# Designing a nanobody against crotonobetaine/carnitine-CoA ligase

Target, from the Enterobacteriaceae enzyme: MAGCIPAIPDTATKKAFFIFVDRRCNMIKRGGENVSCVELENIIATHPKIQDIVVVGIKDSIRDEAIKAFVVLNEGETLSEEEFFRFCEQNMAKFKVPSYLEIRKDLPRNCSGKIIRKNLK

Starting nanobody: QVKLEESGGGLVQAGGSLRLSCAASGSISSISYLGWFRQAPGKEREFVADISGDSDKTYYADSVKGRFTIYRDNYKNTVYLQMNSLKPEDTAVYYCNAERIRGNINYWGQGTQVTVSS

Folding the sequences together gives this model.
Amino acid sequence: MAGCIPAIPDTATKKAFFIFVDRRCNMIKRGGENVSCVELENIIATHPKIQDIVVVGIKDSIRDEAIKAFVVLNEGETLSEEEFFRFCEQNMAKFKVPSYLEIRKDLPRNCSGKIIRKNLK
Amino acid sequence: QVKLEESGGGLVQAGGSLRLSCAASGSISSISYLGWFRQAPGKEREFVADISGDSDKTYYADSVKGRFTIYRDNYKNTVYLQMNSLKPEDTAVYYCNAERIRGNINYWGQGTQVTVSS
């Protein structure tokens, strides 16, 4: 972990650090509704094949933002798009279901666990 | 392929009412939302209202809340927009829209003109 920055220890310093470094979305606005990224990530993380998950909003000319999920599977697992979207449809309100899935080998996180957003799109 | 056919547009005085209809046909089983957008001259197309394909949950733009009501007939795959307390600012071409969330795919009707005279 050469070059990793330790986690910020207090609330005031942590807030300033989040302003400059944290690229994680908190809310996605979709068609007049706000969707919590953390809520979706927590639901999707309950899938037994999923090791890691990040949800982002991407620009959408029609409904403000579309929802995209980036997923890392547990070693040796496979997950079809159909299985993923069926899981989402069964576990969340329809408007919260992601439009896109990208399965990856890893997610670009720093050593404090925050997403390096420029490497996701 | 999804086909959308709008009807019910026209000329109405401010304060009046209109009901738009949109009949959906074709490969409609995977449609997540049916709804309405509008485009006034010189402006971008904007969201008005939609209704979920498998529940009756509805969503409205702030500019129409309390005045417009979206609902559907499940057996006809027809969505309606009841527009009350119409204002000249509501003048636009109204487009029916069907969204398939998976893949972020949208289908559009040809539009119906609504004109609200002052």

The site includes the target's K29–E33 stretch, a loop bearing D60, I62 and R63, a helix displaying E81, E82, F85 and E89, and the segment from A93 to Y100. Both chains are numbered sequentially, without an antibody numbering scheme.

All structures and outcomes here come from prediction, not from measurement. Each variant is built on the current lead and compared with it. The first lead is the starting nanobody, which cannot be placed reliably on the target.

## 1. D54F/R102Q

In silico, D54F/R102Q should lower affinity for the target. The changes remove charges from CDR2 and CDR3, but neither design has a dependable binding mode, so contacts cannot explain the result. The starting sequence remains the lead.

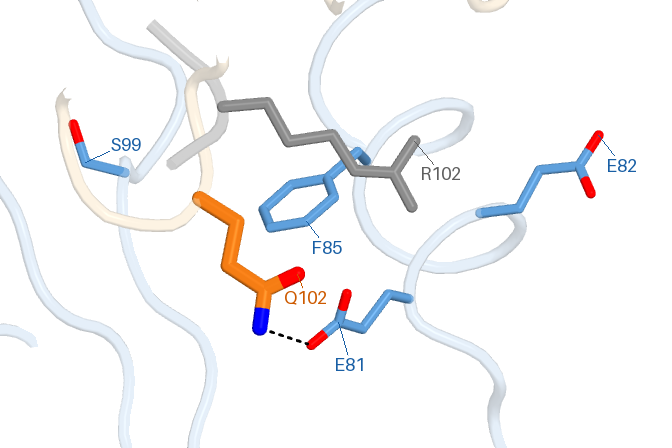
R102Q near target E81, E82 and F85, with the old side chain gray, the new one orange and target residues blue. The close-ups each come from a single predicted structure, whose polar contacts are dashed; the text follows the consensus of the predictions, so the two can differ.

## 2. S32N

The predicted outcome of S32N is a complex of about the same stability. Exchanging one small polar CDR1 residue for another leaves the placement uncertain, and the change is not kept.

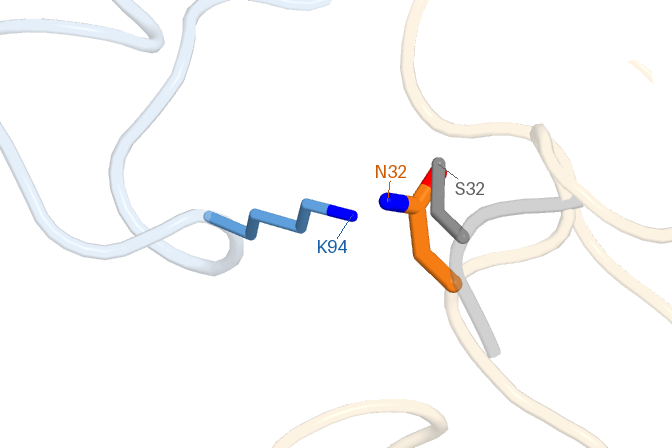
S32N beside target K94.

## 3. S52Y

The S52Y variant shows better predicted binding. A defined complex now emerges, in which the CDR2 tyrosine lies against target E33 and hydrogen-bonds to it and to the target's G31 backbone. The ring plausibly supplies a contact surface that serine lacks. This becomes the current lead.

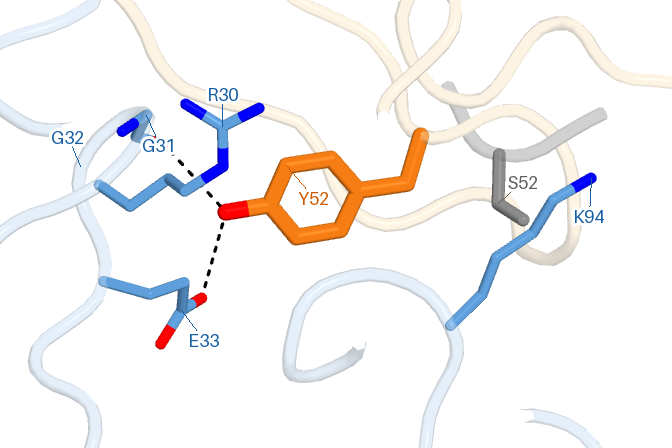
S52Y with target G31, G32 and E33.

## 4. N106G

N106G in the binder is expected to lower affinity. In the lead, this CDR3 asparagine rests against target I62 and hydrogen-bonds to target R63. Glycine can do neither and may loosen the loop. The placement becomes uncertain, and N106 stays.

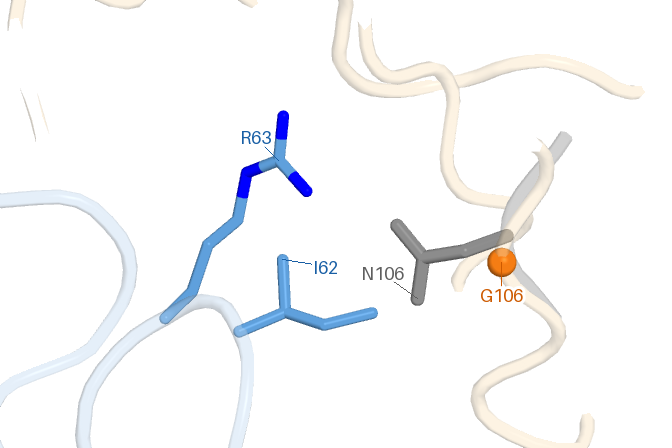
N106G with target I62 and R63.

## 5. N104D

Here N104D lowers predicted binding. The CDR3 asparagine donates a hydrogen bond to target D60 and touches target Y100. Aspartate is similar in shape but would set one carboxylate against another, which may explain why no reliable complex is found. N104 is retained.

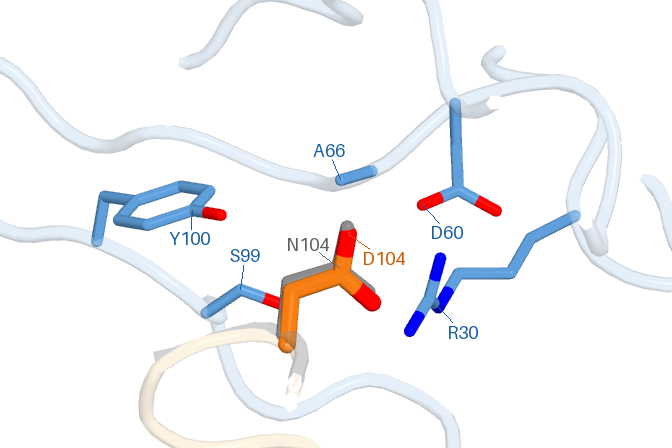
N104D with target R30, D60 and Y100.

## 6. I101S/G103Y

The I101S/G103Y variant is predicted to leave the binder better able to bind. Both CDR3 positions keep their backbone hydrogen bonds to target S99. Serine 101 gives up isoleucine's contact with target F95, still touches V97 and bonds to the K94 backbone. Tyrosine 103 adds a side chain that lies against target F85 and hydrogen-bonds to E81.

Elsewhere, binder S32 and D54 gain bonds to the target's K94 backbone, and binder R102 switches its salt bridge from target E81 to E89. The two changes cannot be credited separately, and both enter the current lead.

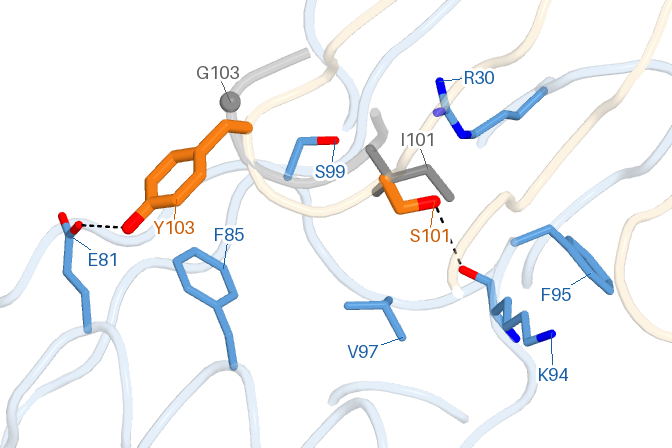
I101S/G103Y with target E81, F85, K94, V97 and S99.

## 7. G35Y

In silico, G35Y should sharply lower affinity. The CDR1 glycine only grazes target R63, and with tyrosine the binder has no trustworthy placement. There may be too little room for a ring. The change is dropped.

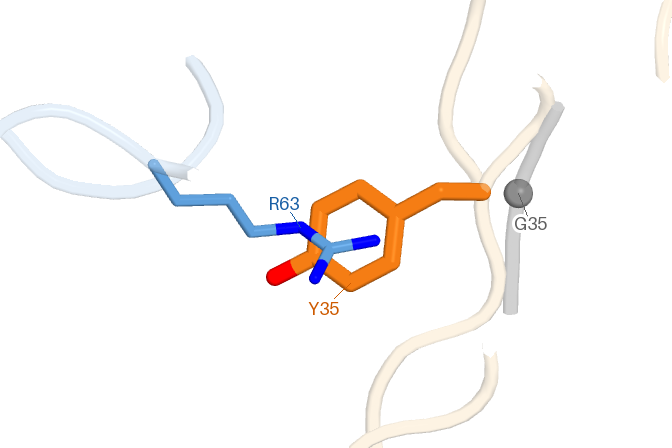
G35Y near target R63, with the variant superimposed on the earlier design's pose.

## 8. Y52W

The modelled outcome of Y52W is a less stable complex. Tryptophan keeps tyrosine's contacts with target E33 and F95 but loses the bond to the G31 backbone. Binder S32 also stops resting against target K94, although binder Y103 gains contact with E81. The larger ring may fit less well, and the lead keeps Y52.

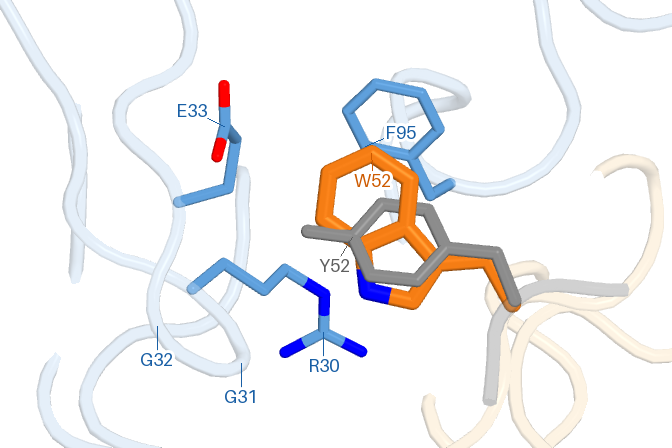
Y52W with target G31, E33 and F95.

## 9. G35F

The G35F variant shows much poorer predicted binding. As with tyrosine, glycine's faint contact with target R63 gives way to an uncertain placement. The shared result points to ring bulk rather than the hydroxyl, and G35 stays.

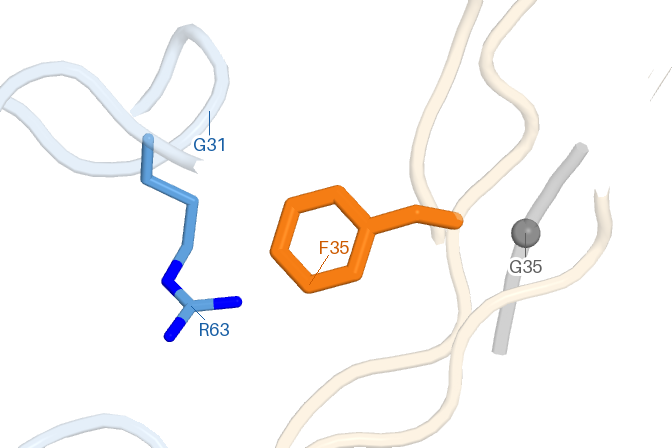
G35F with target G31 and R63.

## 10. D54E/E99S

D54E/E99S in the binder is expected to lower affinity greatly. In the lead, D54 of CDR2 forms a salt bridge with target K94 and bonds to its backbone, while E99 of CDR3 pairs with target R30 and R63. The variant lengthens one acid and removes the other, and no clear binding mode survives. Either change could be responsible, and neither is kept.

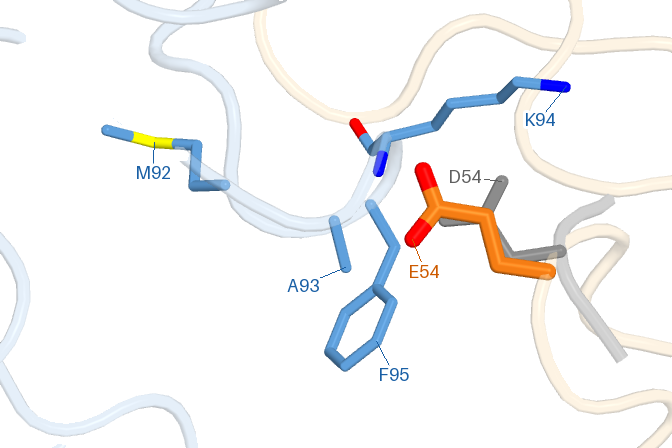
D54E near target A93, K94 and F95, with the variant superimposed on the earlier design's pose.

## 11. Y103F

Here Y103F lowers predicted binding by a large margin. The backbone pairing with target S99 persists, but the bond to E81 and the contact with F85 disappear. Binder S32 loses its hold on target K94, and binder S101 its contact with V97, although binder N104 gains a bond to R30. Only a hydroxyl is removed, suggesting that it positions the ring and helps seat the loop. Y103 remains.

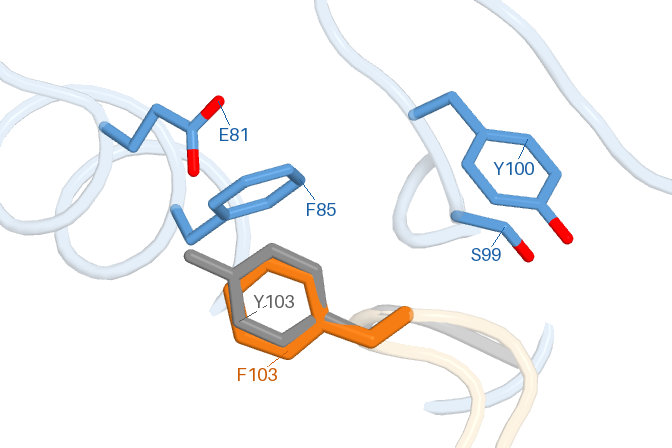
Y103F with target E81, F85 and S99.

## 12. R102H

The R102H variant is predicted to leave the binder far less able to bind. Arginine forms salt bridges with target E82 and E89 while lying against F85. Histidine keeps the F85 contact and hydrogen-bonds to E89, but is probably too short and too weakly charged to span the acids. Binder S101 also loses its bond to target K94, while binder N104 gains contacts with S99 and Y100. The lead keeps R102.

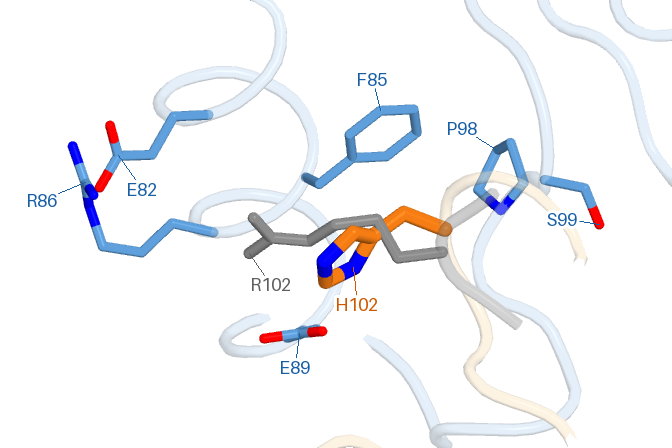
R102H with target E82, F85 and E89.

## 13. D54Y/R102L

In silico, D54Y/R102L should lower affinity substantially. Tyrosine cannot reproduce aspartate's charge pairing with target K94, and leucine offers no charge to target E82 and E89. The complex is no longer well defined. Either loss could account for this, and both changes are discarded.

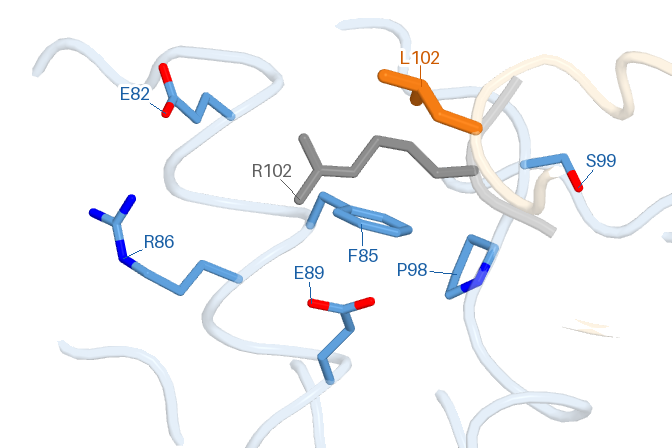
R102L with target E82, F85 and E89.

## 14. D50N/S101T

The computed outcome of D50N/S101T is a strongly destabilized complex. In CDR2, position 50 trades its salt bridge with target R63 for hydrogen bonds to R63 and the G31 backbone. Threonine 101 keeps the contacts with target V97 and S99 but not the bond to the K94 backbone.

Target K94 also loses its bond to binder S32 and its salt bridge with binder D54, despite new contacts elsewhere for binder Y103 and N104. The missing charge, the added methyl group or both may be at fault. The lead is unchanged.

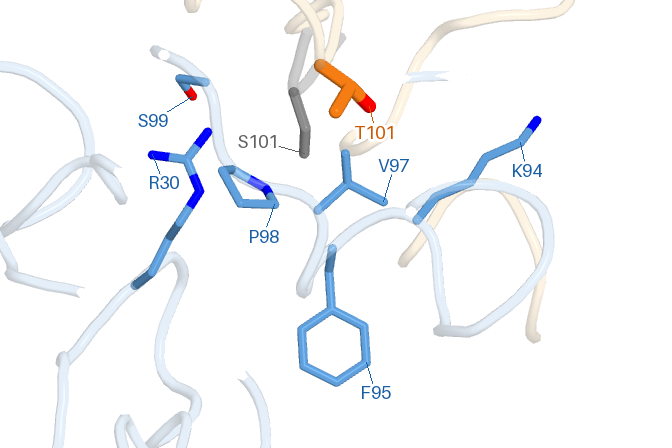
S101T with target K94, V97 and S99.

## 15. Y52F/E99N

The Y52F/E99N variant shows better predicted binding. Phenylalanine 52 still lies against target E33 and F95, without the bond to the G31 backbone. Asparagine 99 replaces the salt bridges to target R30 and R63 with a hydrogen bond to R30, which binder N104 now also engages.

Neither the hydroxyl nor the charge is indispensable in this combination, although the contacts do not clearly explain the gain or assign it to one change. Both are carried into the current lead.

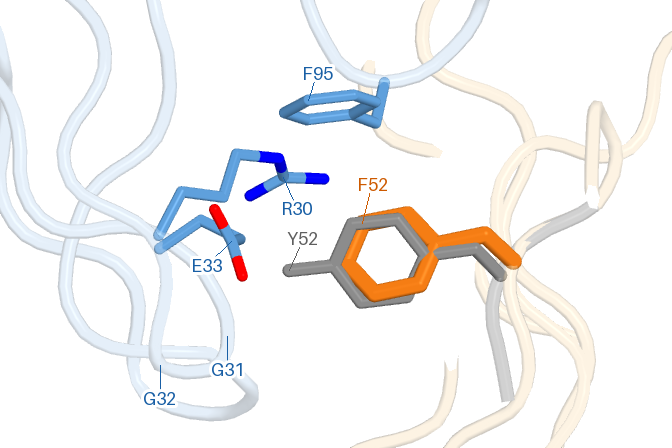
Y52F with target G31, E33 and F95.

## 16. Y33F

Y33F in the binder is expected to raise affinity. The CDR1 ring loses its hydrogen bond to the target's R30 backbone, keeps its contacts with R30, R63 and F95, and now touches G31 too. It may settle more closely without a hydroxyl to accommodate. The change is kept.

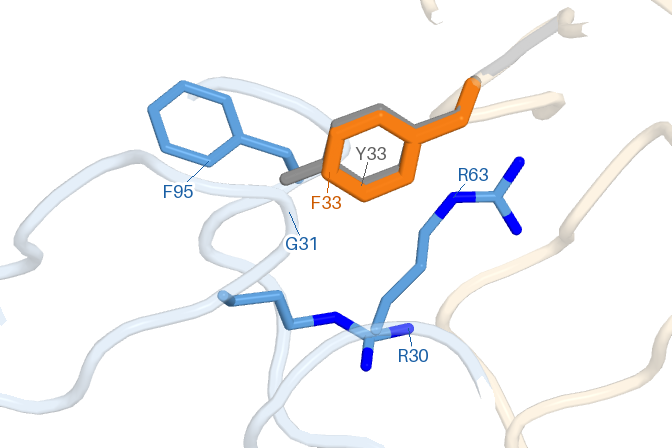
Y33F with target R30, G31, R63 and F95.

## What the target favors

The best design carries Y33F/S52F/E99N/I101S/G103Y. It has a confidently modelled interface and is predicted to bind far better than the start.

Final nanobody: QVKLEESGGGLVQAGGSLRLSCAASGSISSISFLGWFRQAPGKEREFVADIFGDSDKTYYADSVKGRFTIYRDNYKNTVYLQMNSLKPEDTAVYYCNANRSRYNINYWGQGTQVTVSS

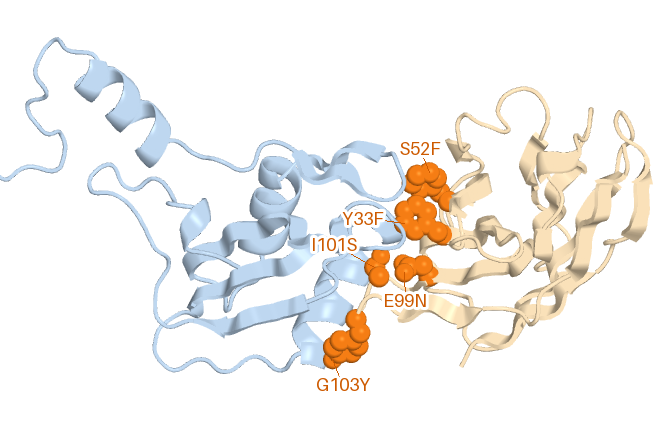
The final complex, with the target pale blue, the binder pale orange and side chains that differ from the start as orange spheres.

The predictions favor phenylalanines at binder positions 33 and 52, around target F95 and the R30–E33 stretch. In CDR3, they favor backbone pairing with target S99, arginine at 102 for the acidic helix, and tyrosine at 103 to reach E81. A hydroxyl's value thus depends on its setting: it helps at 103 and is better removed at 33.

Neutral amides suit binder positions 99, 104 and 106, which face target R30, D60 and R63. The best design also has binder D50 paired with target R63, and binder D54 and S101 bonded to the K94 backbone, though none of these positions is tested alone.

The predictions argue against aromatic rings at binder position 35, tryptophan at 52, histidine at 102, phenylalanine at 103, a negative charge at 104 and removal of the side chain at 106.